The target, profilin from Parachela: MSWQDYVNNNLLGTGTCTGAAIAGHDGNIWAEGGDIAGRVTQAELTKISNAFNDPSGFQADGVRIGGDRYIYLTSDGTVMRIKKGAGGAIIVKTGQAIILATYNDTIQPGQCSVVVEKLGDYLKSVGY

The starting design, a 63-residue minibinder: QPPPDEELHELFSRFMARIYKEYRKADREGSAKAIKRAEAFAEKIFKEFPKELKEELERRRNQ

Structure prediction before any mutation:
Amino acid sequence: MSWQDYVNNNLLGTGTCTGAAIAGHDGNIWAEGGDIAGRVTQAELTKISNAFNDPSGFQADGVRIGGDRYIYLTSDGTVMRIKKGAGGAIIVKTGQAIILATYNDTIQPGQCSVVVEKLGDYLKSVGY
Amino acid sequence: QPPPDEELHELFSRFMARIYKEYRKADREGSAKAIKRAEAFAEKIFKEFPKELKEELERRRNQ
Repeated sequence: MSWQDYVNNNLLGTGTCTGAAIAGHDGNIWAEGGDIAGRVTQAELTKISNAFNDPSGFQADGVRIGGDRYIYLTSDGTVMRIKKGAGGAIIVKTGQAIILATYNDTIQPGQCSVVVEKLGDYLKSVGY
Repeated sequence: QPPPDEELHELFSRFMARIYKEYRKADREGSAKAIKRAEAFAEKIFKEFPKELKEELERRRNQ
């Protein structure tokens, strides 16, 4: 029962995400997998965590994940949506965690969004 | 930071598996109607899950 099991089974294993990471608000990576494993950084995740409070830097400069630039679309204080070509990423901030999942042009963005958001809702409900 | 325990993970995973099975079924059908039906099913399942999670947490508190 590890955070890697959440990444492997509940994110990547659904077929709706091509990469995933779960991290603390300080950007410390608890687990990662798929096309961003070994590439996404603590610095990138810390910026993402802070941007839920103030996305203006992301609106101006975009969002870096694994060095790749994504265009900032929206956030509502809990869910952030960003795009890279026909792919993108969905990011959810919980009480203790940041959940990041990427998708490519073969995946319906709404399906990725549901998976990430419901993992986030679950974690919030159980104290994370 | 330790994750939620195996029983909670298994409960969540069972609910999620029901949803993405429907997504895969809809993707195989390939129509907008099938996708909308899968989304409606997912919405119904997500109304059930918070209730079952709450009941499990209350059961644990009472043990």

The site lay mainly on profilin's N-terminal helix (W3, Y6, N10, T14) and C-terminal helix (Q111 to V126). The binder's proline-rich opening loop rested against target W3, Y6 and Y128. Its first helix ran along both target helices, while its second touched the C-terminal one. None of these binders was made or assayed, so every structure and binding effect is a prediction.

Each mutant was compared with the parent, meaning the best design up to that point.

## Mutant 1: P3→K

In the binder's loop, P3 rested against target S2, W3 and Y6. Swapping it for lysine was predicted to weaken binding. K3 gave up those contacts and made a backbone hydrogen bond to target Y128, while its neighbours changed partners. The loop had probably slipped out of register without the rigid proline ring.

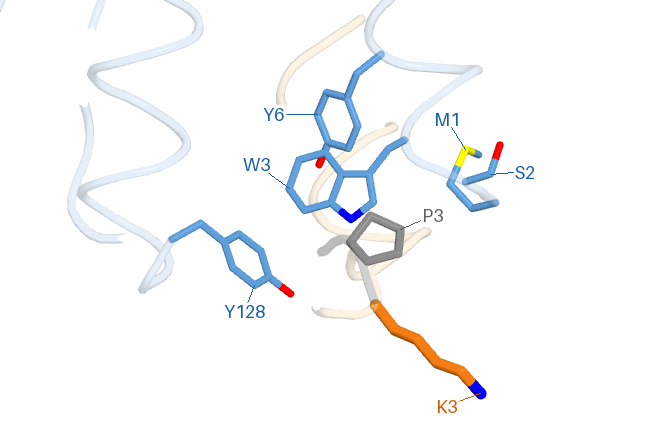
P3→K beside target W3, Y6 and Y128, with the old side chain gray, the new one orange and target residues blue. In every panel, a dashed line is a polar contact in that particular model; the text follows the consensus of the predictions, so the two can differ.

## Mutant 2: Q1→W/E6→Y

Binder Q1 hydrogen-bonded to target W3 and Q96 and touched W30 and Y128; binder E6, early in the first helix, touched target M1. The calculation disfavored the pair. It produced no reliable arrangement of the complex, leaving the effect of each aromatic side chain unresolved.

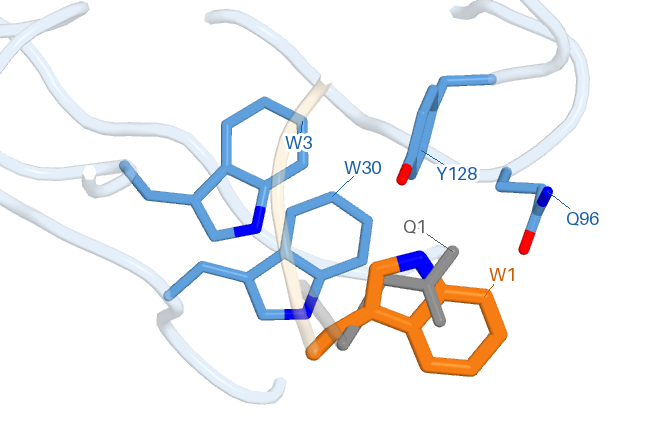
Q1→W with target W3, W30, Q96 and Y128.

## Mutant 3: P3→N

Asparagine replaced the loop proline that lay against target S2, W3 and Y6. Predicted binding weakened sharply, and the binder could not be placed with certainty. A flexible, polar residue was probably a poor substitute for a ring that suits aromatic surfaces.

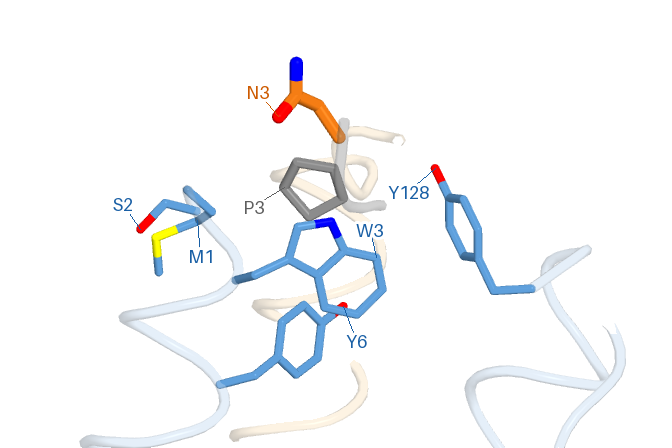
P3→N with target S2, W3, Y6 and Y128.

## Mutant 4: H9→F

On the binder's first helix, H9 touched target D5 and Y6 and hydrogen-bonded to N10 and, through its backbone, Y122. Phenylalanine was predicted to strengthen binding and was carried forward. F9 lost both bonds but lay across target M1, D5, Y6 and N9, suggesting that broad hydrophobic packing was worth more here.

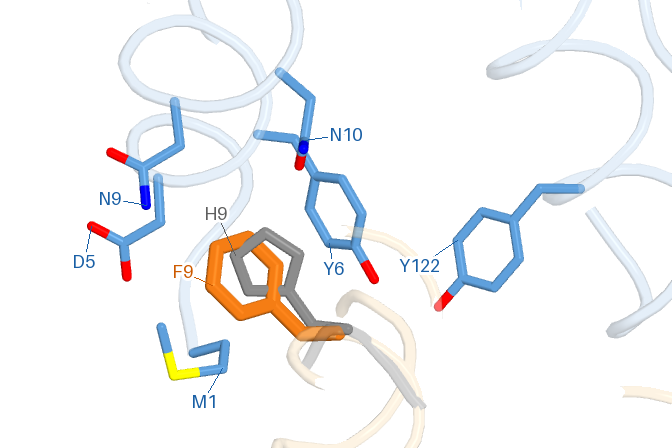
H9→F among target M1, D5, Y6, N9, N10 and Y122.

## Mutant 5: R24→Q/F49→L

R24, on the binder's first helix, touched target G15 and hydrogen-bonded to Q111 and the T14 backbone. F49, on its second, leaned on target Y122. Together the swaps were strongly disfavored by the calculation, and no dependable binding mode emerged. Either the shorter polar side chain or the missing ring could have been responsible.

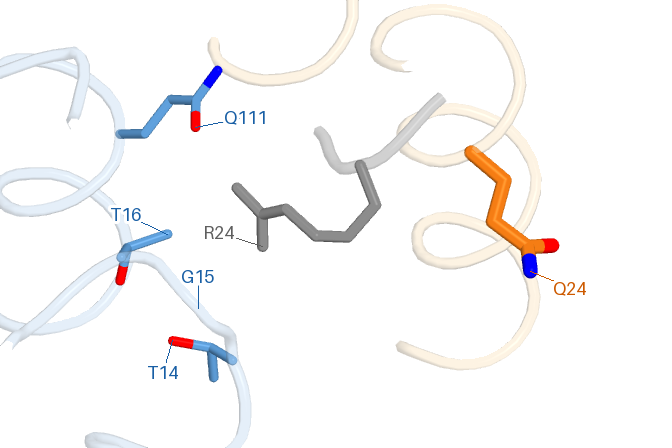
R24→Q, overlaid on the parent's pose, with target T14, G15, T16 and Q111.

## Mutant 6: E6→P

Binder E6 touched only target M1. Proline here was predicted to weaken binding greatly. That contact survived, but farther away binder R24 lost its hydrogen bonds and binder F46 left target V114. Proline lacks a backbone NH and may have distorted the start of the helix, shifting the binder.

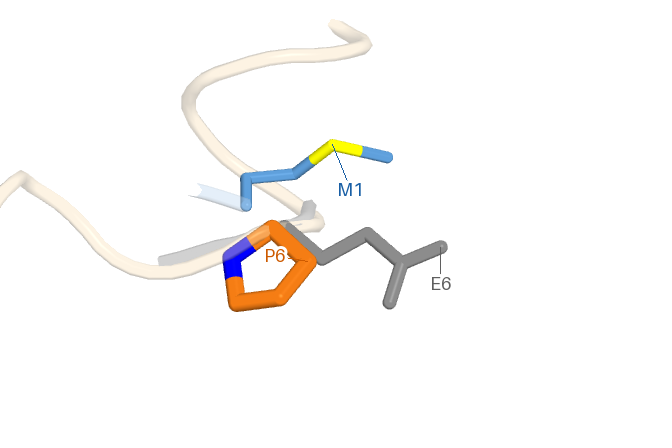
E6→P next to target M1.

## Mutant 7: P3→R

In this parent, P3 contacted target S2, W3 and Y6, and its backbone bonded to target Y128. The calculation heavily disfavored arginine and left the binder's position uncertain. With lysine and asparagine also disfavored, the likeliest common cost was losing proline's shape and stiffness.

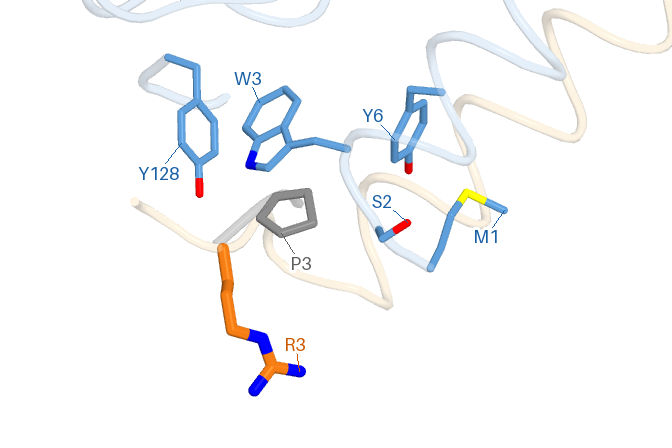
P3→R with target S2, W3, Y6 and Y128.

## Mutant 8: D27→N

Late in the binder's first helix, D27 hydrogen-bonded to target Q111. The calculation favored asparagine, which joined F9 in the parent. N27 kept the bond, while binder R24 lost its bonds to target T14 and Q111. A neutral amide may have suited the target glutamine better, but the contacts did not explain the gain.

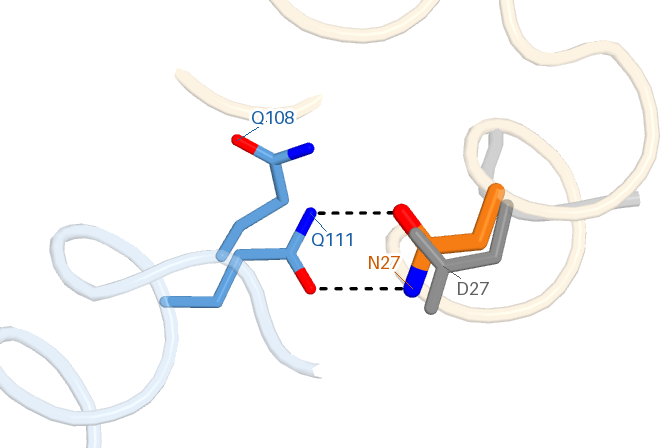
D27→N near target Q108 and Q111.

## Mutant 9: F9→Q

Binder F9 covered target M1, D5, Y6 and N9. Glutamine was predicted to weaken binding. Q9 recovered the hydrogen bonds to target N10 and Y122 that histidine had made, but packed only against Y6. Again, covering this surface appeared to matter more than bonding to it.

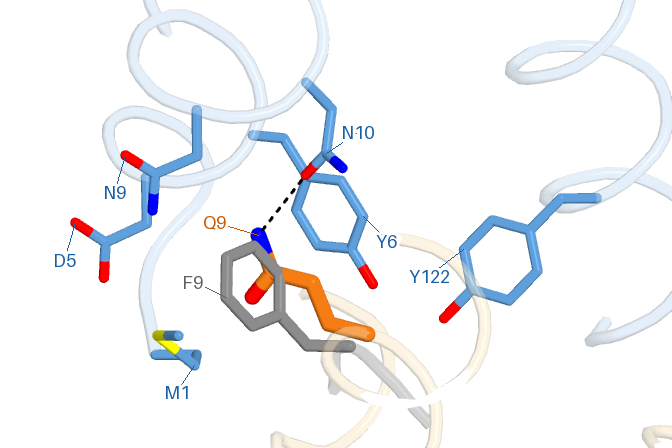
F9→Q among target M1, D5, Y6, N9, N10 and Y122.

## Mutant 10: M16→Q/Y20→V

Midway along the binder's first helix, M16 touched target V115 and Y20 touched target T14. The pair was predicted to strengthen binding, and both swaps were kept. Q16 hydrogen-bonded to the side chain and backbone of target N10, V20 still reached target T14, and binder F9 gained a backbone bond to target Y122. Amide pairing with N10 plausibly helped, though neither swap was tried alone.

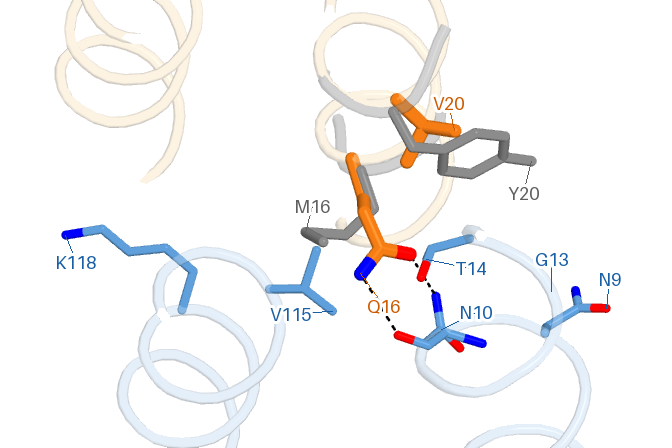
M16→Q/Y20→V with target N10, T14 and V115.

## Mutant 11: Q16→Y

Tyrosine replaced the binder glutamine that bonded to and packed against target N10. The result was a large drop in predicted binding, with no trustworthy placement of the binder. The ring may have been too bulky for a spot that had accommodated slender methionine and glutamine.

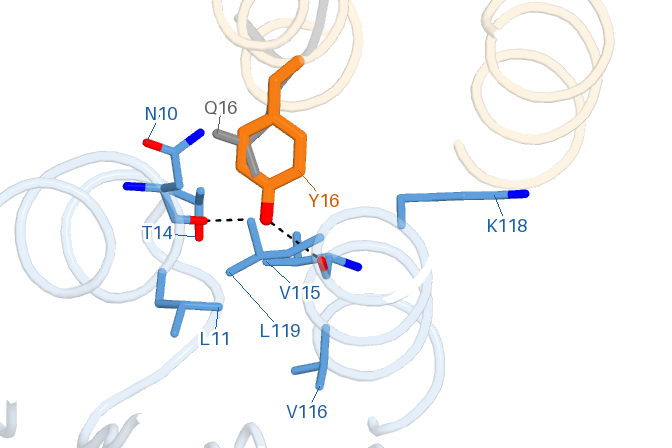
Q16→Y with target N10, T14, V115, K118 and L119.

## Mutant 12: P50→K

P50, on the binder's second helix, had no consistent contact with profilin. Lysine was favored by the calculation and entered the parent. K50 formed a salt bridge with target D121 and a hydrogen bond to S125. Binder E43 also paired with target K118, and binder F46 reached target D121, although binder F9 and R24 each lost a hydrogen bond. Longer reach, removal of proline, or both may have engaged this helix more fully.

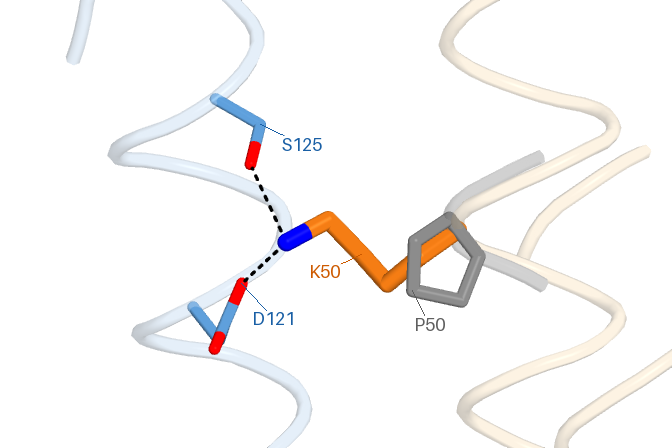
P50→K beside target D121 and S125.

## Mutant 13: Q16→Y

In the parent now carrying K50, Q16 still bonded to target N10. Tyrosine was again predicted to weaken binding greatly. This time Y16 could be placed, touching target N10, T14, V115 and K118 and bonding to the N10 and V115 backbones. However, binder L8 lost target Y122 and binder F9 lost target D5. The ring seemed to gain local contacts by displacing the start of the helix.

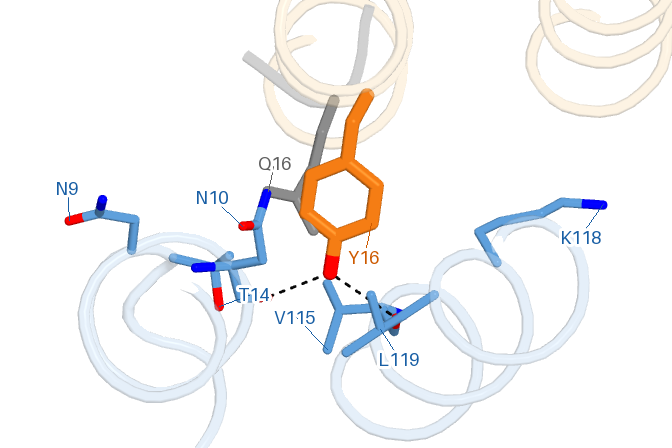
Q16→Y with target N9, N10, T14, V115 and K118.

## Mutant 14: Y23→H/L57→R

Y23, on the binder's first helix, lay against target Q111 and V114; L57, on its second, touched target V126. The calculation strongly disfavored this combination. H23 kept only target V114, and R57 bonded to the backbone of target S125. Despite some new packing elsewhere, binder K50 lost its links to target D121 and S125. Reduced packing at the swapped positions or competition between R57 and K50 could have contributed.

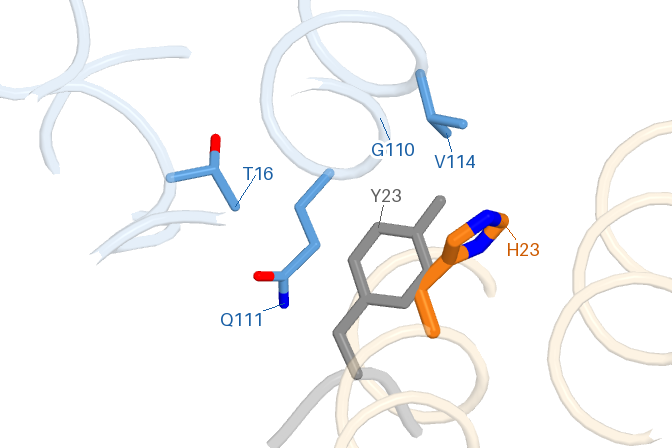
Y23→H with target T16, G110, Q111 and V114.

## Mutant 15: K50→W

Binder K50 paired with target D121 and hydrogen-bonded to S125. Tryptophan left predicted binding essentially unchanged, so lysine stayed. W50 spread over target D121, Y122 and S125. Packing apparently compensated for the salt bridge, or much of the earlier gain had come simply from removing proline.

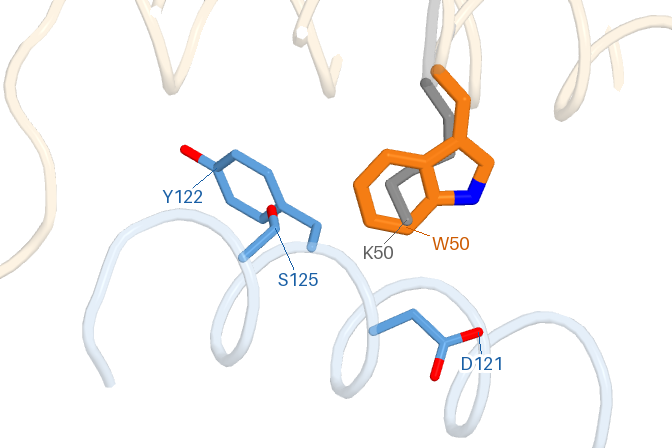
K50→W beside target D121, Y122 and S125.

## Mutant 16: Q1→S

At the binder's tip, Q1 bonded to target W3 and Q96 and touched Y128. The calculation was indifferent to serine, and the parent was retained. S1 preserved only the backbone bond to target W3, suggesting that glutamine's side-chain contacts added little.

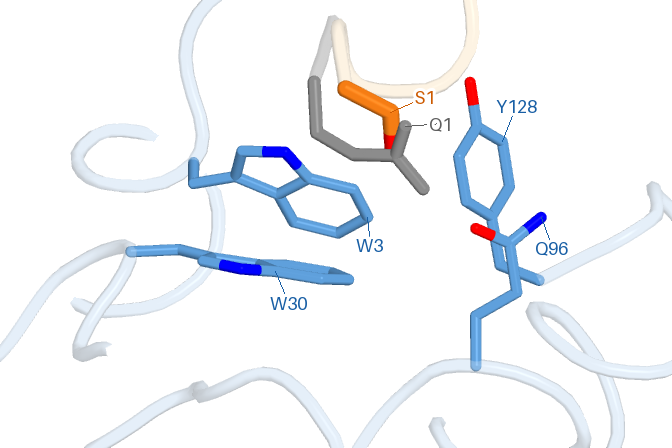
Q1→S with target W3, W30, Q96 and Y128.

## Mutant 17: E6→N

Binder E6 still rested on target M1. With asparagine, predicted binding was about the same, and the swap was not kept. N6 maintained the contact, and binder R24 gained a bond to the backbone of target G13. The negative charge seemed dispensable, consistent with proline's penalty arising from backbone geometry.

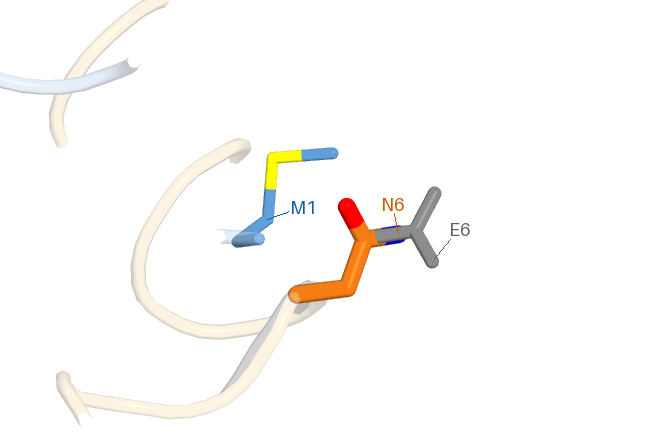
E6→N next to target M1.

## Mutant 18: L8→E/Y23→L

Binder L8 packed against target Y122 and V126 and made a backbone bond to Y122; binder Y23 covered target Q111 and V114. These swaps were predicted to weaken binding substantially. Both new residues kept those partners, and L23 added a backbone bond to target Q111. Yet binder S13 lost its bond to target N9, and binder K50 lost target D121 and S125. Placing a charge against a hydrophobic patch was a plausible cost, though inseparable from losing the tyrosine.

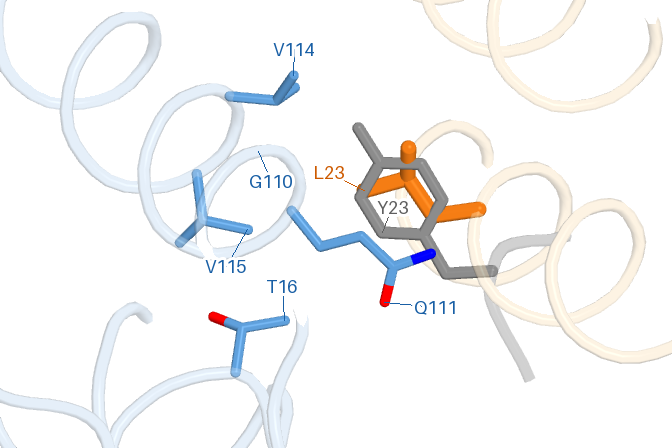
Y23→L with target Q111, V114 and V115.

## Mutant 19: L8→V

Valine replaced the first-helix leucine lying against target Y122 and V126. The calculation disfavored it. V8 still touched target Y122 but lost the bond to it and the V126 contact. Binder F9 gained a backbone bond to target Y122, but F9 and S13 both lost target N9, and binder L57 lost target V126. Valine was probably too short, and its β-branching is less suited to a helix.

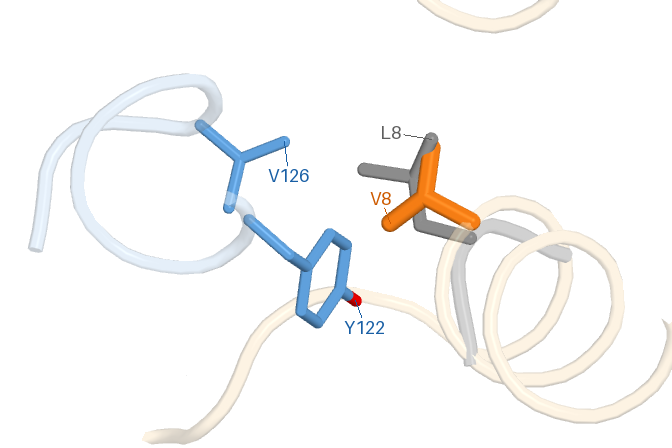
L8→V beside target Y122 and V126.

## The final design

The best design was mutant 12: QPPPDEELFELFSRFQARIVKEYRKANREGSAKAIKRAEAFAEKIFKEFKKELKEELERRRNQ

It carried H9→F/M16→Q/Y20→V/D27→N/P50→K and was predicted to bind far better than the starting design, with a confidently modelled interface.

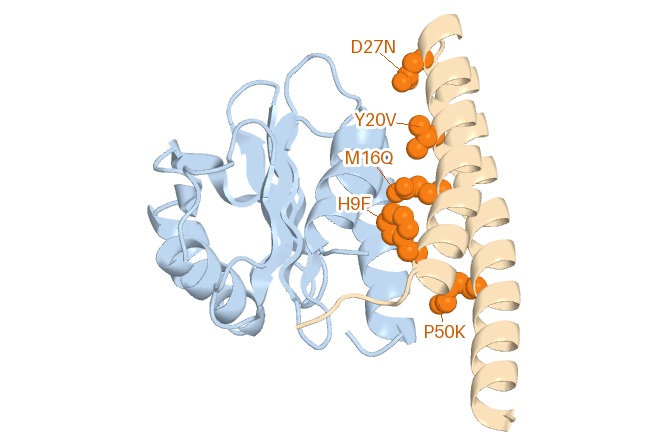
The final complex, with profilin pale blue, the binder pale orange and side chains that differ from the start as orange spheres.

## What this profilin wants from a binder

The predictions favored proline at binder position 3, against target W3 and Y6, leucine at 8, against target Y122 and V126, and phenylalanine over polar residues at 9. Binder P4 and F12 also packed broadly but were never varied.

Farther along, they favored glutamine at 16, facing target N10, together with valine at 20, and a neutral amide at 27, facing target Q111. Position 50 did best with a side chain long enough to reach target D121 and S125, whether charged or aromatic. Positions 1 and 6 tolerated small polar residues.

They argued against replacing binder P3, and against proline at 6, valine at 8 and tyrosine at 16. Aromatics at 1 and 6, glutamate at 8, and swaps at binder Y23, R24, F49 and L57 were tried only in pairs, all disfavored, so their individual costs remained uncertain.